# Tuning a minibinder against the FAD-binding domain of UDP-N-acetylenolpyruvoylglucosamine reductase

The surface this binder covers consists of an exposed strand edge, a hydrophobic patch between that strand and a helix, and a rim of charged loops. It belongs to the FAD-binding PCMH-type domain of UDP-N-acetylenolpyruvoylglucosamine reductase from Phenylobacterium zucineum. All structures and changes in binding described here are computed, and none has been confirmed by measurement.

Target sequence: RVGGPADVIFLPEDEDDLAAFLKALPAEVPVTVLGVGSNTLVRDGGVDGVVIRLGKAFAKVEPRGEGRLYAGAAALDAVVAREAGKAGIAGLEFYRGVPGTIGGALVMNAGCYGAETKDVLVEAYALTRAGERLTLSNADLGYSYRKSARAAAEPLIFLGALFEGRPDDPAAIEARMAEITERREKTQPI

Starting minibinder, 94 residues: QVSLFDALQNERQVFTSSQLKGEDPFVPLRVRNPDDDDDANAKMVILPRSNAEELLAEGSVTFEAELLAADDDDDDDLTTVTVTLLKDQVVEIR

Structure prediction before any mutation:
């Protein structure tokens, strides 16, 4: 259960809109960023702040050729796994077993069943709190088990990421995802 | 048109891209309920700097606000209203 709503909500149309808003917003105003379909976290007795709700423009999943796939930070991990499989991109099946969004996965180096975000990430895209764009390589994120040293060092607002897998038969990929689904139901039941 | 505080009693200020004004930085304000002497119940509002400057110079500012009911998470239910903010309603300028 959540308390009362935020006083101000911002609904960015796209990444440029979000960057412009952050540049216009004084740095001392707190910002909380929420993804697609998330309920607003309500704060009891909270201080002034802006909730930014990322909509569908931040949840796109787009094959980019050559075994590469772009996913917005608000895209669900499971959706990324599904779309990668449909595009014949192997290596992203593990996201079927990872709850949450790509933005969360980028922060935590999320993974399961012997694979993790570090294994497939080419680069991540983010804004600083000041609204300045960053392109962060895999190495820049400073990954270790369930941690990004870079994301821990300062607040970032992830926009999305470019992933790379291997070409493979979509049917083989689907079989591996079905196997992951079976293991999850067996070992991590909800 | 209505006063800004009356509009915010059960609603939240929502910004969309149509309300961004280029390079005009925002100014956060705290706005009190004229019927409530407890400034702890004041609400945060943000305005473009030009609107905040008009408020201070003229004693009031009138503008278009987009509002969402405080208990409504459906972004498609935004209401656009013309609101007026009076300078004596402002508790704090950020």
């Amino acid at each position: 259960r959540v308390g009362g709503p935020a006083d101000v909500i911002f609904l960015p149309e796209d990444e440029d809109d979000l960057a412009a808003f952050l540049k216009a917003l004084p740095a001392e105003v707190p910002v909380t960023v929420l993804g697609v379909g998330s309920n607003t976290l309500v704060r009891d007795g909270g201080v002034d702040g802006v909730v930014i709700r990322l909509g569908k423009a931040f949840a796109k999943v787009e094959p980019r050729g050559e075994g590469r796939l772009y996913a917005g930070a608000a895209a669900l991990d499971a959706v990324v796994a599904r779309e990668a499989g449909k595009a014949g991109i192997a290596g992203l099946e593990f996201y079927r077993g990872v709850p949450g969004t790509i933005g969360g996965a980028l922060v935590m180096n999320a993974g399961c069943y012997g694979a993790e975000t570090k294994d497939v990430l080419v680069e991540a895209y983010a804004l600083t709190r000041a609204g300045e764009r960053l392109t962060l390589s895999n190495a820049d994120l400073g990954y270790s088990y369930r941690k990004s040293a870079r994301a821990a060092a300062e607040p970032l607002i992830f926009l999305g990421a470019l992933f790379e897998g291997r070409p493979d038969d979509p049917a083989a990929i689907e079989a591996r995802m079905a196997e992951i689904t079976e293991r999850r139901e067996k070992t991590q039941p909800i | 048109q209505v006063s800004l505080f009356d509009a915010l009693q059960n609603e939240r200020q929502v910004f969309t891209s149509s309300q961004l004004k280029g390079e005009d930085p925002f100014v956060p304000l705290r706005v009190r309920n004229p019927d409530d002497d407890d400034d702890a119940n004041a609400k945060m509002v943000i305005l473009p700097r030009s609107n905040a400057e008009e408020l201070l110079a003229e004693g009031s500012v009138t503008f278009e606000a987009e509002l969402l009911a405080a208990d409504d998470d459906d972004d498609d239910d935004l209401t656009t209203v013309t609101v007026t903010l009076l300078k004596d309603q402002v508790v704090e300028i950020r």

In the starting model, the binder's first strand pairs with target D7, I9 and L11 through backbone hydrogen bonds. Binder F15, L20, F26, P28, M44 and I46 cover the patch around target V8, F10, F21 and V29, while binder D75 forms a salt bridge with target R53.

Each trial applies one or more swaps to the parent, the best design so far, and is judged against it. Residues belong to the binder unless marked as the target's.

## Trial 1: M44L

With M44L, the modelled interface improves. On the third strand, methionine packs against target D7, V8, V29 and G49. Leucine keeps V8, G49 and the backbone hydrogen bond to target D7. Neighbouring K43 gains packing and a salt bridge with target D7, while R12 loses target P5. A compact hydrophobic side chain may let this strand settle more closely. The variant becomes the parent.

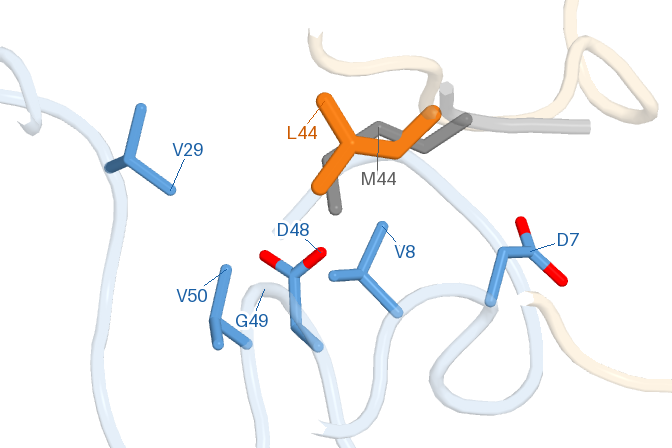
M44L near target D7, V8, V29 and G49, with the old side chain in gray, the new one in orange and target residues in blue. Dashes in these pictures mark polar contacts in a single prediction; the discussion ignores those that don't recur across predictions.

## Trial 2: V14Y

The V14Y variant is predicted to bind worse. Valine, on the first strand, rests against target L11, whereas the tyrosine variant has no reliable pose. The ring may be too bulky beside the paired strands. V14 stays.

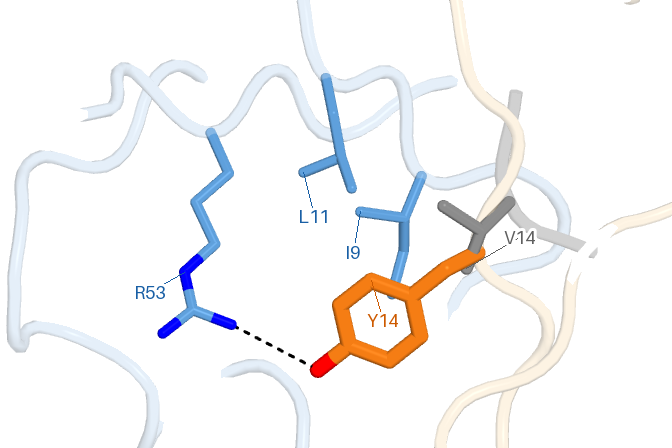
V14Y beside target I9, L11 and R53.

## Trial 3: T16Y + S17Y + D71Q

Together, T16Y + S17Y + D71Q are computed to be strongly unfavorable. Among these loop residues, T16 grazes target F10 and L11, D71 grazes target R43, and S17 hydrogen-bonds to target E13. The variant cannot be placed with confidence. Losing the serine's bond or crowding the loop with rings could be responsible, but the effects cannot be separated. All three swaps are dropped.

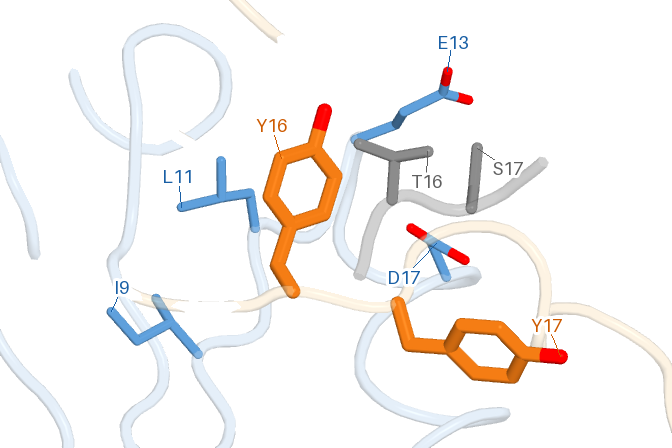
T16Y and S17Y laid onto the parent's pose, near target I9, L11, E13 and D17.

## Trial 4: L44I

After L44I, the modelled interface deteriorates sharply. Leucine sits against target V8 and G49, but its isomer yields no dependable pose. Isoleucine branches right next to the backbone, which may crowd the hydrogen bond to target D7. Leucine is retained.

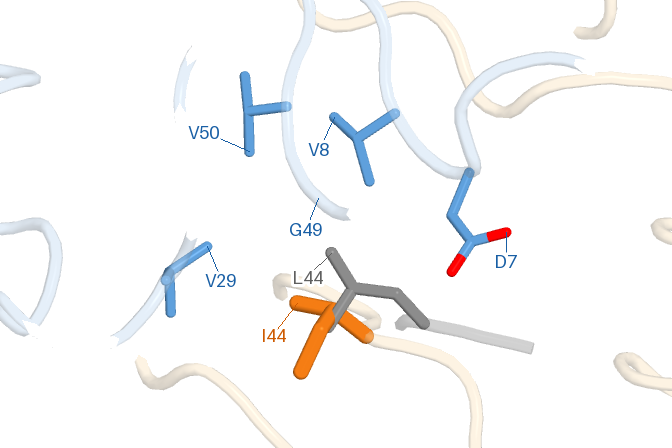
L44I among target D7, V8, V29, G49 and V50.

## Trial 5: F15L

F15L gives a design predicted to bind better. In the parent, this first-strand phenylalanine packs only on target V8. Leucine reaches target V8, F10 and F21 and preserves the backbone bonds to target I9 and L11. It probably fits among the target's rings more easily than another rigid ring does. The swap is carried forward.

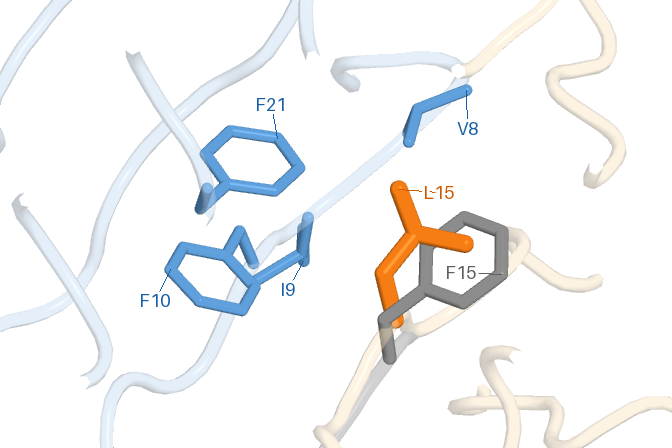
F15L with target V8, I9, F10 and F21.

## Trial 6: Q13A

Q13A is computed to be highly unfavorable. Glutamine pairs with target D7 and I9 through its backbone, which alanine also has, yet the variant has no convincing pose. Alanine's weaker preference for strands might contribute, although the contacts do not establish a cause. The parent is unchanged.

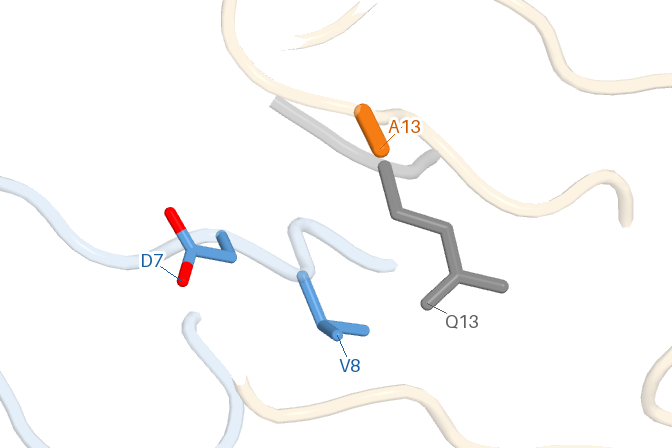
Q13A next to target D7 and V8.

## Trial 7: Q13M

The modelled interface deteriorates with Q13M. Methionine keeps the backbone bonds to target D7 and I9, but L15 loses its packing on target F10 and its pairing with target L11. Taken with the alanine result, this suggests that glutamine helps seat the whole strand in a way that length alone cannot. Q13 remains.

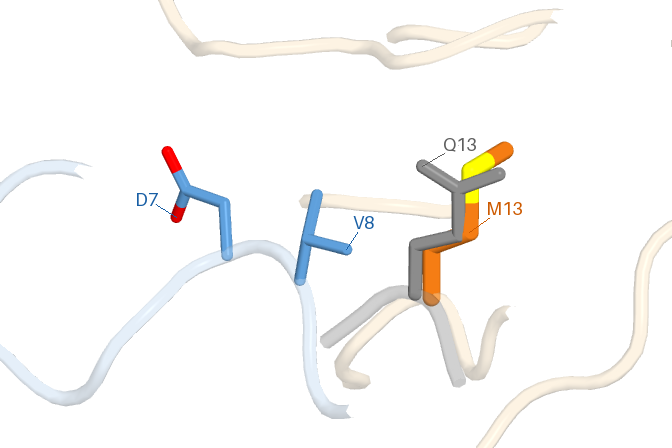
Q13M next to target D7 and V8.

## Trial 8: L44W

With L44W, the design is predicted to bind worse. Tryptophan keeps the backbone bond to target D7, reaches target V29 and P30, and hydrogen-bonds to target D48. D73 also gains a backbone bond to target R53. However, leucine's packing on target V8 is lost, so the large ring seems to trade a central fit for peripheral contacts. The swap is discarded.

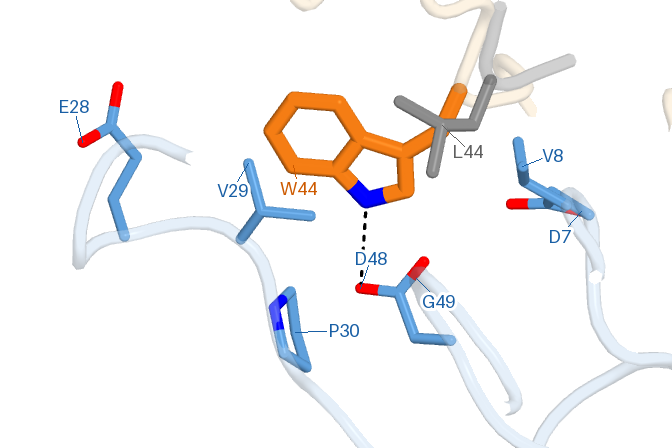
L44W surrounded by target D7, V8, V29, P30, D48 and G49.

## Trial 9: L68Q

L68Q is computed to be unfavorable. On the fourth strand, leucine and glutamine both only brush target I9 and R53, so the contacts do not explain the result. Leucine may support the binder's own packing, and it stays.

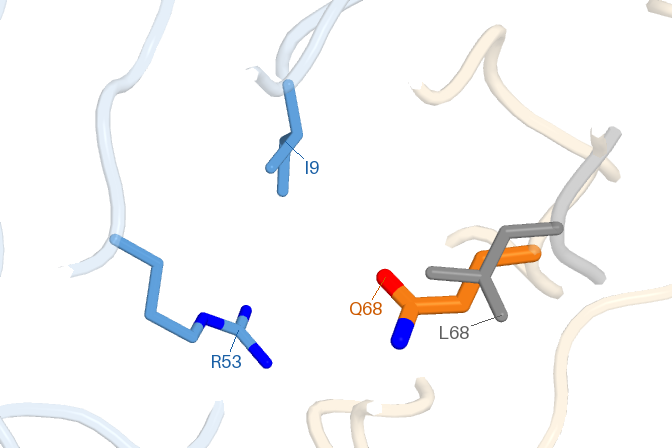
L68Q near target I9 and R53.

## Trial 10: L20V + P28A + A70R

The modelled interface improves under L20V + P28A + A70R. In its loop, V20 touches target F10 as well as the F21 that leucine covered. On the second strand, A28 largely gives up proline's packing on target P26 and V29. R70, in another loop, forms a salt bridge with target D7 where alanine had no lasting contact.

Elsewhere, D73 gains a backbone bond to target R53, D75 packs on target L11 and R94 meets target E28, while L44 loses its packing on target D7. No single swap can be credited, and all three enter the new parent.

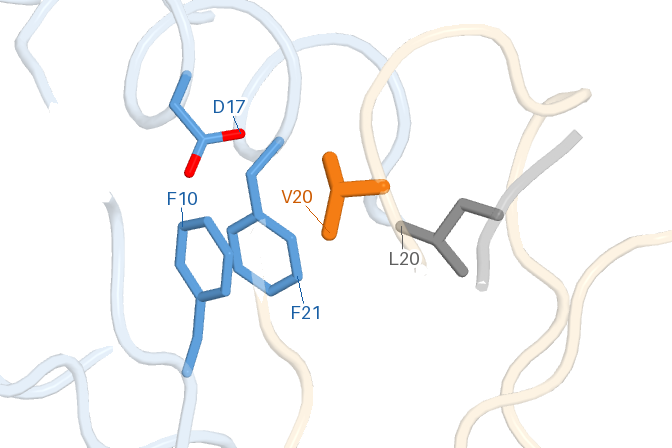
L20V with target F10, D17 and F21.

## Trial 11: R12I

The R12I variant is predicted to bind much worse. Arginine, on the first strand, packs on target I9, and isoleucine adds target V8. But the binder shifts: Q13 loses its pairing with target D7, and L15 loses target F10 and its pairing with target L11. The extra hydrophobic contact apparently comes at the expense of strand alignment. R12 is kept.

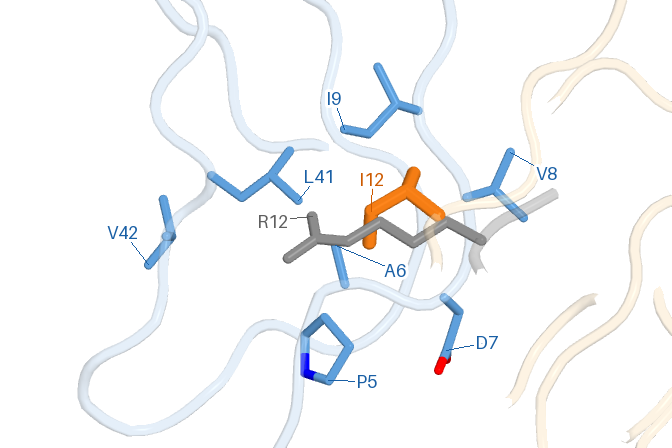
R12I near target P5, A6, D7, V8 and I9.

## Trial 12: R94F

R94F leaves the modelled interface about as good as before. The binder's last residue packs on target E28, and phenylalanine adds target V29. The added packing may offset the loss of a positive charge near the glutamate, or this edge may simply matter little. The parent keeps R94.

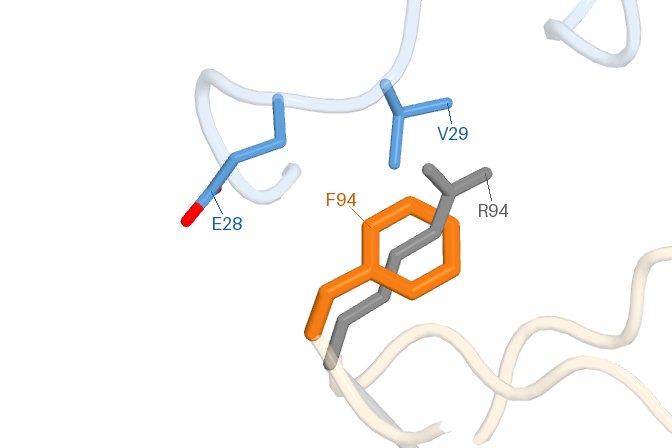
R94F beside target E28 and V29.

## Trial 13: P25K

P25K is computed to be favorable. Both proline and lysine make only glancing contact with target A24, and the gains appear elsewhere: S17 hydrogen-bonds to target D17, and L44 packs on target D7 again. Removing proline may let the loop relax, and a positive charge may suit the acidic surface nearby. This variant becomes the parent.

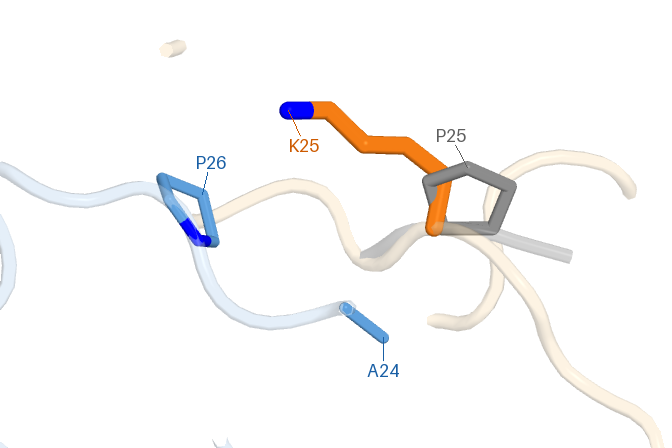
P25K near target A24 and P26.

## Trial 14: K43M + D75R + L78V

With K43M + D75R + L78V, the modelled interface deteriorates severely. In the parent, third-strand K43 lies against target D7. Loop residue D75 packs on target L11 and forms a salt bridge with target R53, and L78 skims target L11. The variant has no trustworthy pose. Repulsion between R75 and target R53 is plausible, as is the loss of lysine's charge near target D7, but neither is tested alone. None of the swaps is kept.

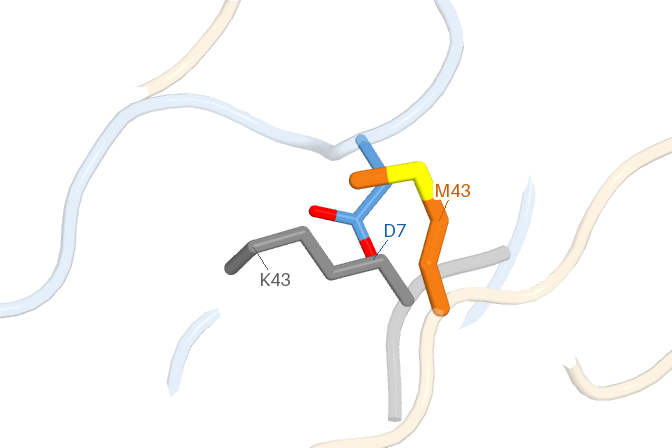
K43M laid onto the parent's pose, beside target D7.

## Trial 15: D24G

D24G yields a design predicted to bind far worse. Aspartate and glycine both scarcely reach target A24. V20 gains target A20 and K25 bonds to the backbone of target K23, while L44 loses its packing on target D7. These small changes hardly account for the result, though glycine may leave the loop too flexible. D24 stays.

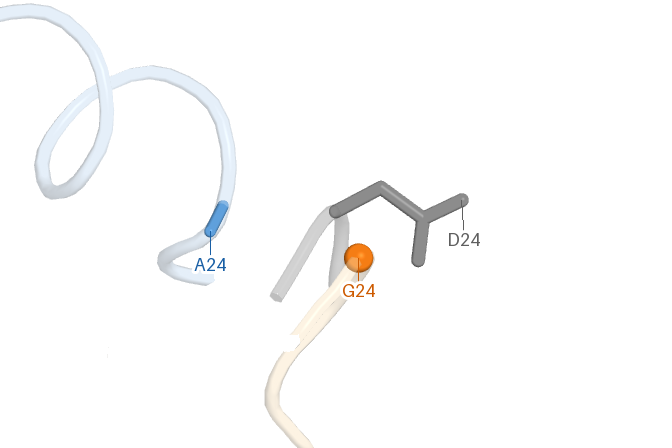
D24G near target A24.

## Trial 16: E64K

E64K is computed to be very unfavorable. This fourth-strand glutamate has no persistent contact with the target, yet the lysine variant cannot be positioned reliably. Any effect is presumably indirect, perhaps through charge interactions within the binder. The parent stands.

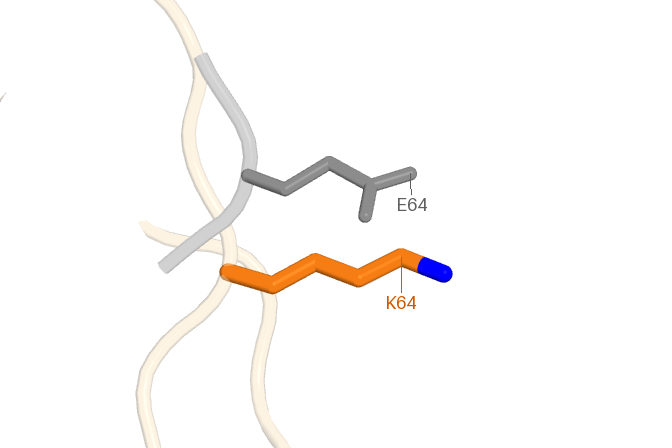
E64K laid onto the parent's pose, with no target residue close enough to be drawn.

## Trial 17: E23F

The modelled interface deteriorates greatly with E23F. The loop glutamate just grazes target A24, and phenylalanine finds no stable partner on the target. The contacts offer little explanation, but an exposed ring could disturb a loop suited to a polar residue. The swap is dropped.

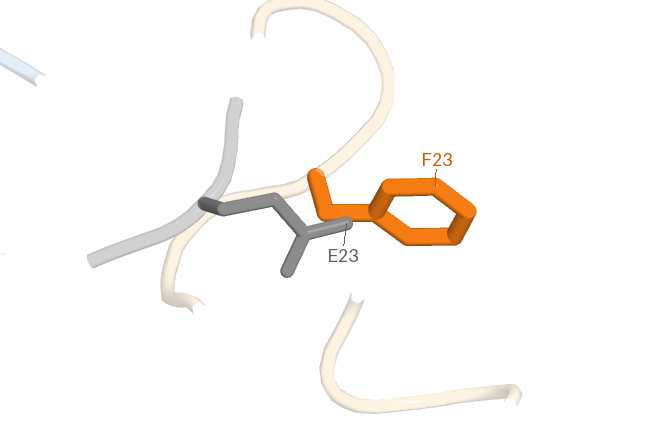
E23F, with no target residue close enough to be drawn.

## Trial 18: R70M

After R70M, the design is predicted to bind much worse. The salt bridge to target D7 disappears, and methionine only brushes target I9. Since methionine is also long and flexible, the charge is probably what matters in this parent. R70 is retained.

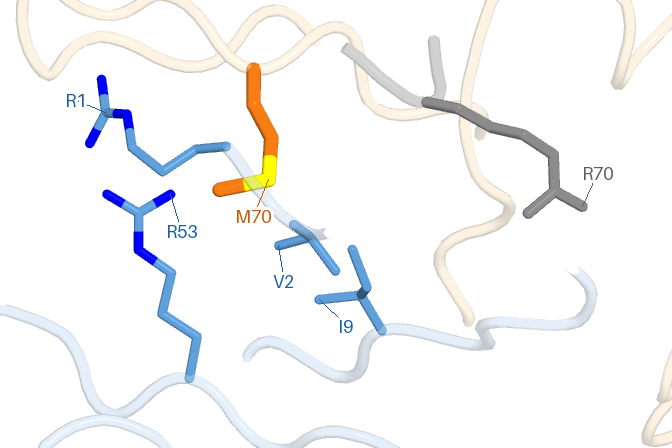
R70M with the old binder laid onto the new pose, near target R1, V2, I9 and R53.

## The resulting design

The best design is the parent from trial 13, carrying F15L + L20V + P25K + P28A + M44L + A70R. It has a confidently modelled interface and is predicted to bind far better than the start.

Final sequence: QVSLFDALQNERQVLTSSQVKGEDKFVALRVRNPDDDDDANAKLVILPRSNAEELLAEGSVTFEAELLARDDDDDDDLTTVTVTLLKDQVVEIR

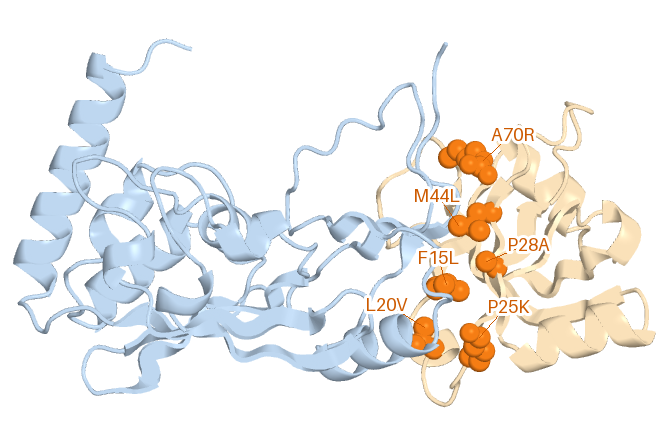
The whole final complex, with the target in pale blue, the binder in pale orange and side chains that differ from the start as orange spheres.

## What this target wants from a binder

The predictions favor a binder strand held in register with target D7, I9 and L11. Q13 and L15 supply the backbone bonds, and R12, Q13 and V14 all fare better than the replacements tried.

Over the hydrophobic patch, the models prefer leucine at position 15, against target V8, F10 and F21, and at position 44, against target V8 and G49. V20, F26 and I46 complete the cover, although their individual contributions are untested.

Around the rim, the predictions favor complementary polar groups, most clearly R70 opposite target D7. The final model also places K43 against target D7, S17 by target E13 and D17, K21 by target E13, and D75 opposite target R53. Lysine is preferred to proline at position 25, while position 94 accepts arginine or phenylalanine.

The computed results argue against aromatic rings at positions 14, 15, 23 and 44, and against isoleucine at 12 or 44. They also discourage the swaps tried at D24, E64 and L68, even though those residues have little or no contact with the target. Added contacts are not expected to help if they displace the strand pairing or the central packing.